# Fitting a nanobody to the loops of ribosomal protein L30

How does a binder grip a surface made mostly of loops, where greasy side chains sit beside charges of both signs? Nonpolar groups need cover, while any polar group taken out of water needs a new partner. That is the problem posed by this site on the archaeal 50S ribosomal protein L30.

Target sequence: MYAVIRIRGTVSVKPDTRKTLEYLNLRRANNLSIWPETNQFKKAIKKIEPMVTFGKIDEETLTKLIEKRGKMIEGKLDTKKIVAELKNGKSANEVGLVNCFTLSPPKKGFERKGVKKPYNLGGAYGDRKEKINELIMRMI

Starting nanobody: QVQLVESGGALVQPGGSLRLSCAASGFTHDILLVRWYRQAPGKEREWVAGMDVMTGKTSYEDSVKGRFTISRDDARNTVYLQMNSLKPEDTAVYYCNVDSDRDYWGQGTQVTVSS

Folding the sequences together gives this model.
Amino acid sequence: MYAVIRIRGTVSVKPDTRKTLEYLNLRRANNLSIWPETNQFKKAIKKIEPMVTFGKIDEETLTKLIEKRGKMIEGKLDTKKIVAELKNGKSANEVGLVNCFTLSPPKKGFERKGVKKPYNLGGAYGDRKEKINELIMRMI
Amino acid sequence: QVQLVESGGALVQPGGSLRLSCAASGFTHDILLVRWYRQAPGKEREWVAGMDVMTGKTSYEDSVKGRFTISRDDARNTVYLQMNSLKPEDTAVYYCNVDSDRDYWGQGTQVTVSS
């Protein structure tokens, strides 16, 4: 399961990029959404890579994210039940979890080279693999 | 100032129908969720129906599935609850709930189902 965080705001984006961000529930900076690792997801993420950072979310971080920021259509949040269902391969939509988490800006900010440089070059955007978890913990 | 105003509550016979409305105004943030709750005398407030505004996905409490329908008119910023095949156990004050930057609640509208 991947977590995707939008890290750049409403700066001029191409229509196709904006449509893909909306498809992934990333309408504003600091929005996070979670997705299964499918070919469709992989194609979508490539289109928006300069606007986001992403990686595989672990169970500890997923649990904390849902505890602090989770919202249910039903209104009552049972974090243990929801995490178990997501681990069994159900989507956020299938379990009634709102798949858009509004996060705070990260404590201590983003990487030194900023949001316009890729993670592998010392910036913030793109695939940060398991490092997504520590970023999420600084934003919840 | 954010306000939610419910209307449409009435006295109705078993088997009847009602449509509740919730007019929303004063929102400056995106609306994420719209929900209906109800509270019968002497009971805790319970969730009845909800809608994820981004996806349009709806969900219902088991006892109202197939009888109640939540909907939203984006242009009018109004949430509805269509209630069909009403039963005496549906008697309650019905509350509109909207989640945006925080939870907002209306003051409620009384629905009474009595023969």

Residues are numbered sequentially along each chain, rather than by an antibody scheme. The structures and binding effects here, however plausible, are computed rather than measured.

At the start, the nanobody's L33, W47, D52 and K57 gather around target I73, and its R35 hydrogen-bonds to the backbone of target M72 and I73. Binder D30 and D99 form salt bridges with target R28 and K71, respectively. Each trial alters the working design, the most favorable sequence up to that point.

## Trial 1: Position 59

Does S to K at position 59, in CDR2, help or harm binding?

Prediction: It helps. The serine only grazes target I73, whereas lysine lies along target I73 and E74 and forms a salt bridge with E74. Its length and positive tip probably both suit this spot. K59 joins the working design.

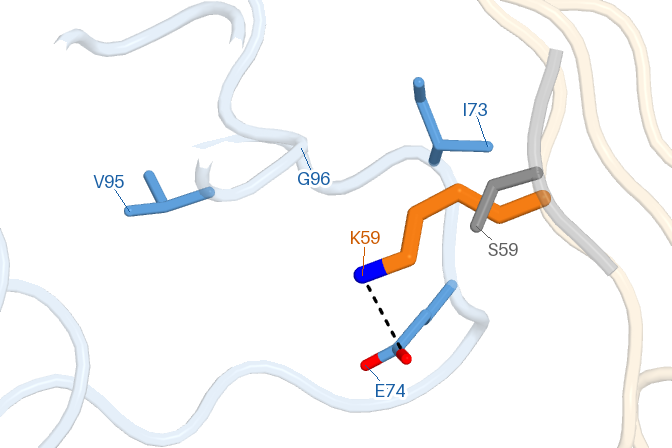
S to K at position 59 near target I73 and E74, with the old side chain gray, the new one orange and target residues blue. Dashes in these pictures mark polar contacts in a single prediction; the text counts only contacts that most of the models share.

## Trial 2: Positions 33 and 99

What do L to M at position 33 in CDR1 and D to N at position 99 in CDR3 do to affinity?

Prediction: They lower it sharply, and no reliable pose emerges. Binder L33 had nestled among target K71, M72, I73 and V98, while D99 paired with K71's charge. A more flexible side chain and a lost charge arrive together, so this trial cannot assign blame. Neither is kept.

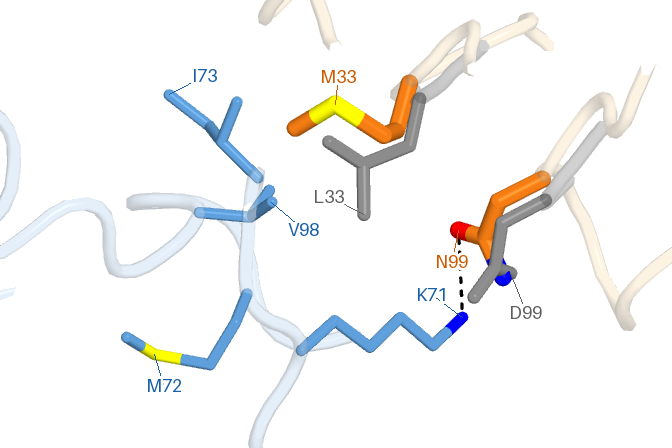
L to M at position 33 and D to N at position 99, with target K71, M72, I73 and V98.

## Trial 3: Positions 32 and 50

Is binding tighter or looser after L to S at position 32 in CDR1 and G to R at position 50 in CDR2?

Prediction: Much looser, with no trustworthy placement of the nanobody. Binder L32 had rested against target K71, and G50 just brushed target I73. Serine gives up nonpolar surface and arginine may crowd the interface; either could be responsible. Both are dropped.

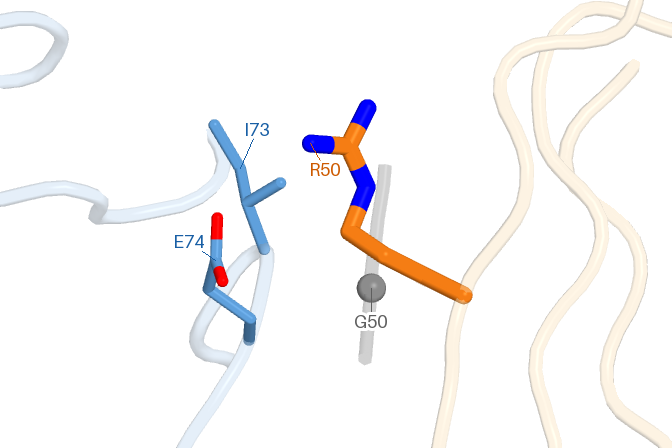
G to R at position 50, beside target I73 and E74.

## Trial 4: Position 35

Does Y in place of R at position 35, in CDR1, enhance affinity over the working design?

Prediction: No, it is greatly diminished. Arginine hydrogen-bonds to the backbone of target M72 and I73. Tyrosine keeps the M72 bond but merely leans on I73, and binder L33 loses touch with M72. Despite new contacts from CDR2, a rigid ring seems a poor stand-in for arginine's flexible reach and multiple donors. R35 stays.

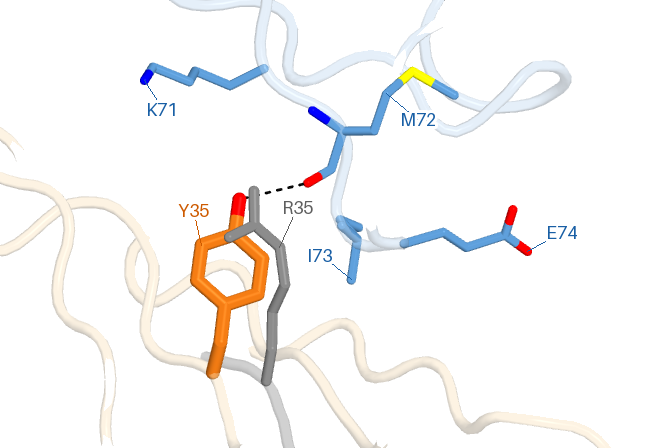
R to Y at position 35, with target K71, M72, I73 and E74.

## Trial 5: Position 55

Does T to D at position 55, in CDR2, weaken or strengthen the grip?

Prediction: It weakens it. Aspartate turns a glancing contact with target N93 into a hydrogen bond, but binder K59 loses its salt bridge to target E74, and binder L33 leaves target K71. The local gain apparently costs more elsewhere, and T55 is retained.

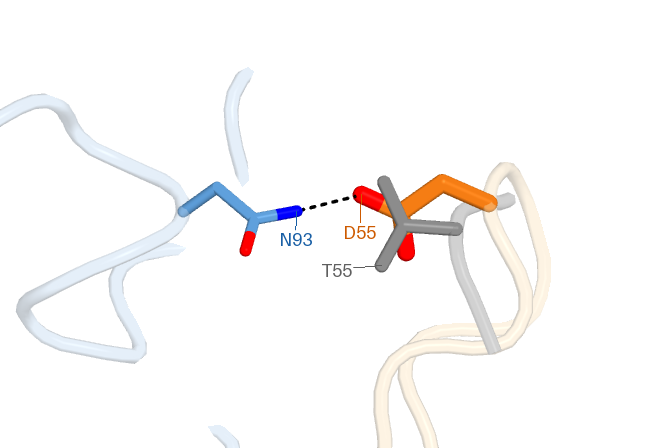
T to D at position 55, next to target N93.

## Trial 6: Positions 57 and 59

Do K to Y at position 57 and K to S at position 59, both in CDR2, hurt or help?

Prediction: They hurt badly. Tyrosine preserves the contacts with target I73 and N93 and adds a hydrogen bond to N93's backbone. Serine, however, gives up the salt bridge to target E74. Undoing trial 1 likely explains part of the loss, leaving tyrosine's own effect unknown. Both lysines remain.

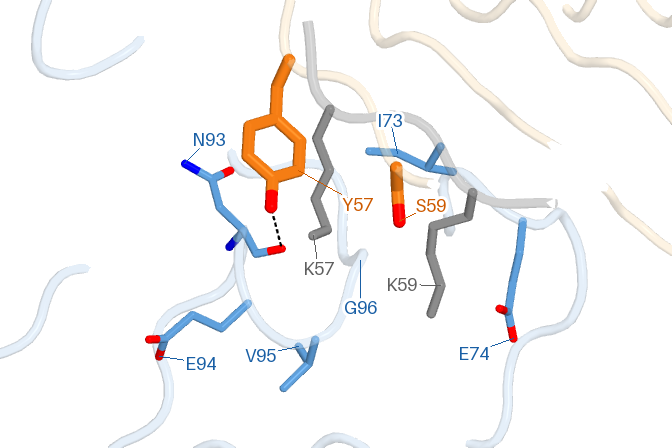
K to Y at position 57 and K to S at position 59, near target I73, E74 and N93.

## Trial 7: Position 35

Is binding helped or harmed by R to T at position 35?

Prediction: It is harmed. Threonine makes no lasting contact with the target, so the backbone bonds to M72 and I73 disappear. Binder L33 also slips away from target K71 and M72. Threonine is presumably too short to bridge the gap, and R35 stays.

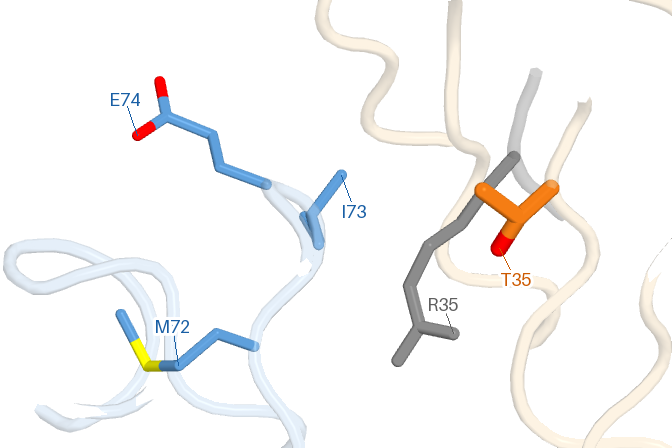
R to T at position 35, facing target M72, I73 and E74.

## Trial 8: Position 35

What does R to H at position 35 do to affinity?

Prediction: It lowers it steeply, and the complex has no dependable pose. Histidine is shorter than arginine and usually neutral, so it probably cannot reproduce the bonds to the backbone of target M72 and I73. The working design is unchanged.

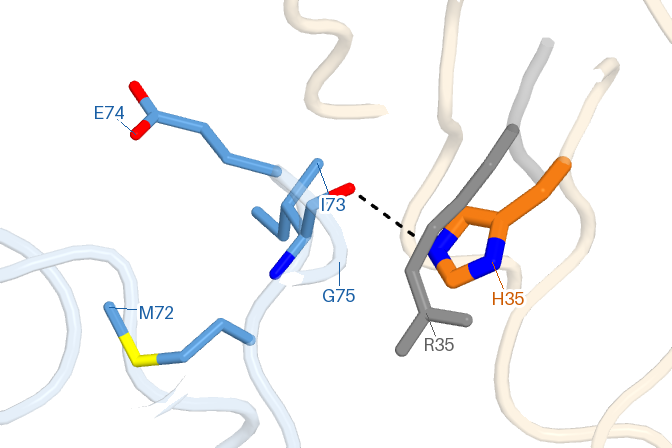
R to H at position 35, alongside target M72 through G75.

## Trial 9: Positions 54 and 103

Tighter or looser after M to L at position 54 in CDR2 and D to E at position 103 in CDR3?

Prediction: Tighter. Methionine touches target N25 and C100, while leucine keeps only N25. Neither acid at binder position 103 holds a steady contact. The contacts do not explain the gain, and neither substitution can be credited alone. Both enter the working design.

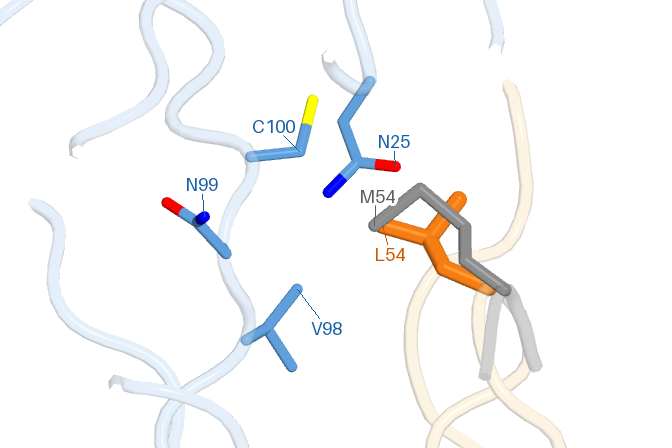
M to L at position 54, near target N25, V98 and C100.

## Trial 10: Position 99

Does the variant with D to N at position 99 show enhanced affinity?

Prediction: Yes, enhanced. Asparagine still rests against target K71, though the salt bridge is gone. Binder R35 moves a backbone hydrogen bond from target I73 to E74, and binder Y37 and D52 pick up target G75 and V98, respectively. This resettling may outweigh the lost ion pair and other small losses.

N99 is carried forward. The result also casts suspicion on M33 in trial 2, although the surrounding sequence has since changed.

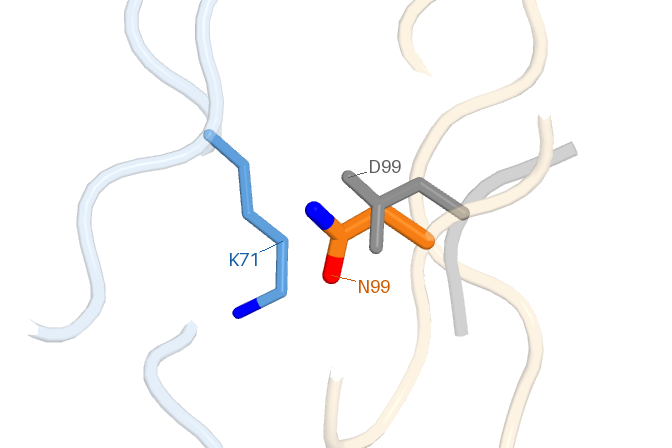
D to N at position 99, beside target K71.

## Trial 11: Position 50

Would G to Y at position 50 strengthen or weaken the nanobody's hold?

Prediction: It weakens it severely, leaving no credible pose. Glycine sits at the edge of contact with target I73, and there may be no room for a large side chain. That reading also fits the arginine in trial 3. G50 stays.

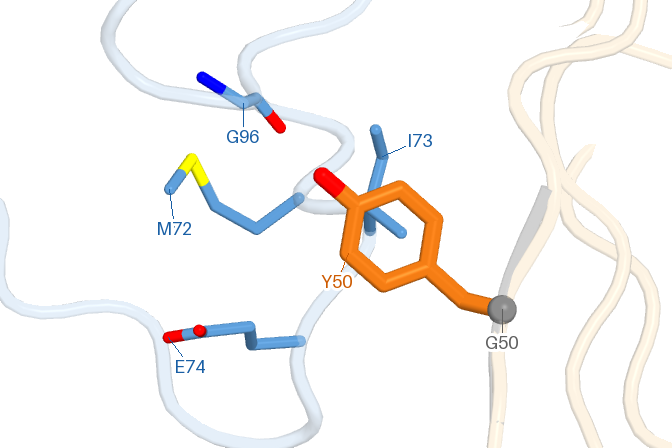
G to Y at position 50, overlaid on the earlier design's pose, with target M72, I73, E74 and G96.

## Trial 12: Position 52

Does D to V at position 52, in CDR2, hurt or help binding?

Prediction: It hurts greatly. Valine touches the same target residues as aspartate, I73 and V98, and looks like the better chemical match. Yet binder L33 loses target K71 and M72, and binder L32 loses target C100, even as L54 and N99 add contacts. Aspartate may help hold the binder's loops in shape. It is retained.

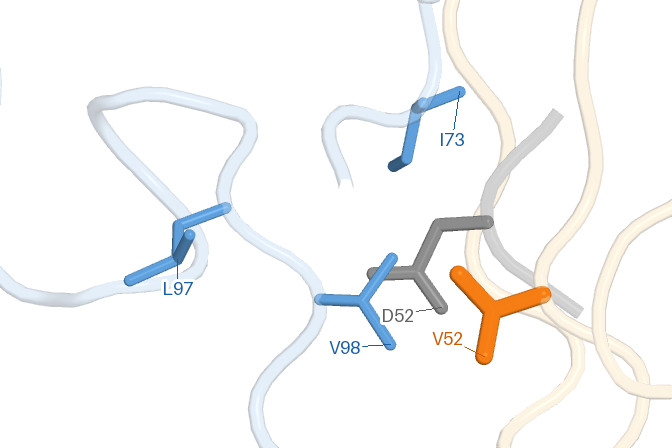
D to V at position 52, with target I73, L97 and V98.

## Trial 13: Positions 33 and 35

Do L to A at position 33 and R to Y at position 35 help or harm?

Prediction: They harm binding. Alanine abandons leucine's broad contact, only skimming target V98. Tyrosine lies against target M72 and I73 and bonds to M72's backbone, but the bond to E74 is lost. The drop is milder than in trial 4, perhaps because alanine makes room for the ring, though the working design also differs. Neither is kept.

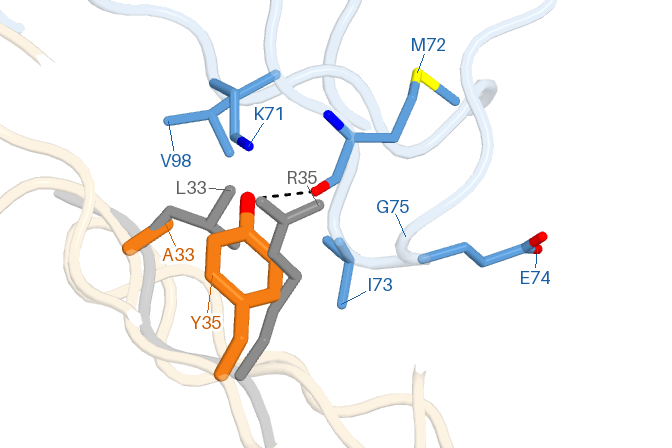
L to A at position 33 and R to Y at position 35, with target K71 through G75 and V98.

## Trial 14: Positions 33 and 59

What happens to affinity with L to T at position 33 and K to L at position 59?

Prediction: It falls a long way. Threonine only brushes target K71, M72, I73 and V98, which leucine had met closely. The new L59 still touches target I73 and E74 but cannot form a salt bridge. Lost packing and lost charge may both contribute, and both substitutions are discarded.

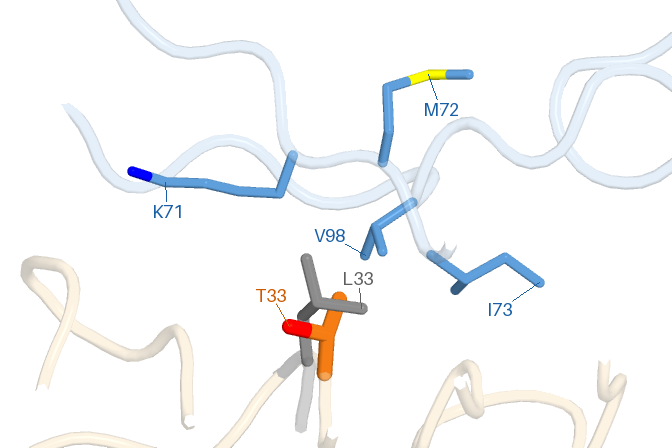
L to T at position 33, among target K71, M72, I73 and V98.

## Trial 15: Position 32

Is binding tighter or looser after L to I at position 32?

Prediction: Looser. Leucine touches target K71 and C100, whereas isoleucine meets V98 instead. Binder L33 also loses target M72, and binder D101 loses target T102. These side chains are isomers, so the position of the branch appears to matter. L32 stays.

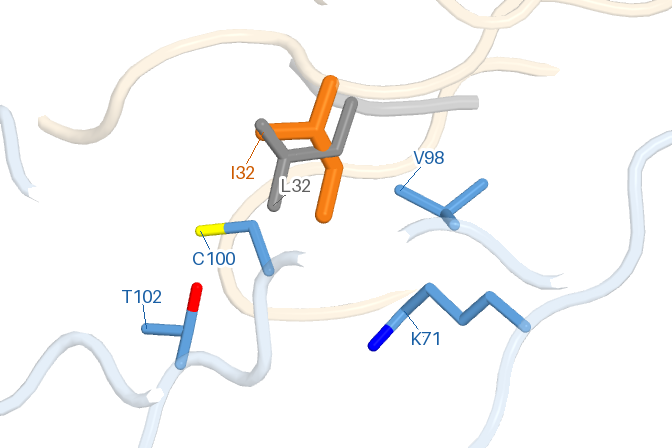
L to I at position 32, with target K71, V98, C100 and T102.

## Trial 16: Position 54

Does L to N at position 54 enhance affinity?

Prediction: No, it is strongly diminished. Leucine sits against target N25, while asparagine makes only faint contact with N25, R27 and C100. Binder L32 and L33 also lose target K71. A nonpolar side chain, whether leucine or the earlier methionine, seems to seat this loop better. L54 is kept.

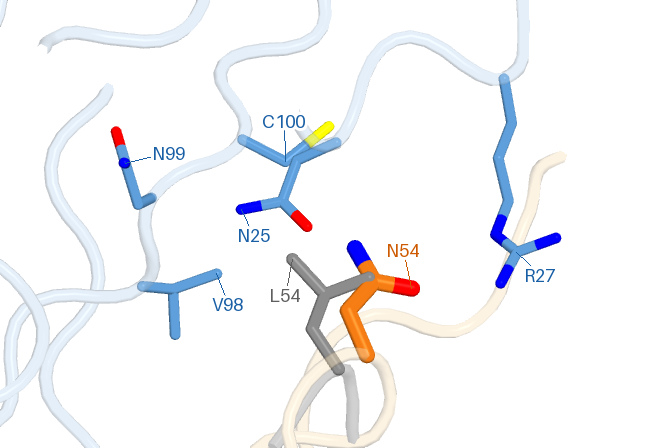
L to N at position 54, near target N25, R27 and C100.

## What the predictions favor

The best design overall comes from trial 10, combining S to K at position 59, M to L at 54, D to E at 103 and D to N at 99. It is predicted to bind far better than the starting nanobody, with a confidently modelled interface.

Final sequence: QVQLVESGGALVQPGGSLRLSCAASGFTHDILLVRWYRQAPGKEREWVAGMDVLTGKTKYEDSVKGRFTISRDDARNTVYLQMNSLKPEDTAVYYCNVNSDREYWGQGTQVTVSS

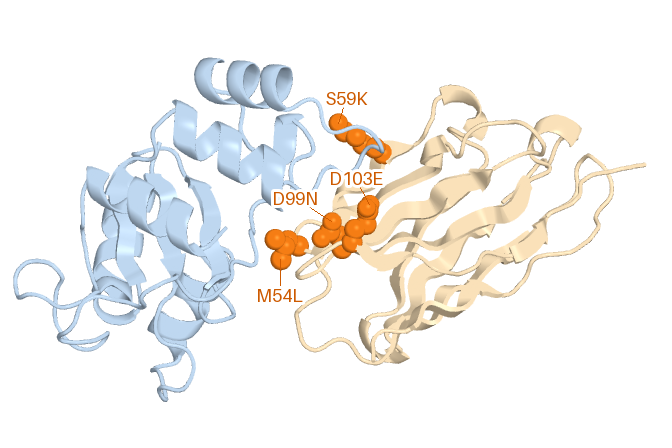
The final complex, with the target pale blue, the binder pale orange and side chains that differ from the start shown as orange spheres.

The predictions favor a close fit around the target loop from K71 to G75. Binder L33 supplies nonpolar cover for that loop and target V98, with L32 beside it meeting target K71 and C100. Position 35 wants arginine to reach the loop's backbone, and position 59 favors lysine opposite target E74. Binder W47 and Y37 also line this loop, though neither is varied here.

Elsewhere on the binder, the predictions favor glycine at 50, aspartate at 52, a nonpolar side chain at 54 and neutral asparagine at 99. Binder D30 keeps its salt bridge to target R28, and binder K57 spans target I73 and N93.

They argue against bulk at binder position 50, rings or short side chains at 35, and replacing the leucines at 32 and 33. They also warn against judging a substitution by its own contacts: a new hydrogen bond or a greasier side chain can accompany weaker predicted binding when neighboring residues lose their hold.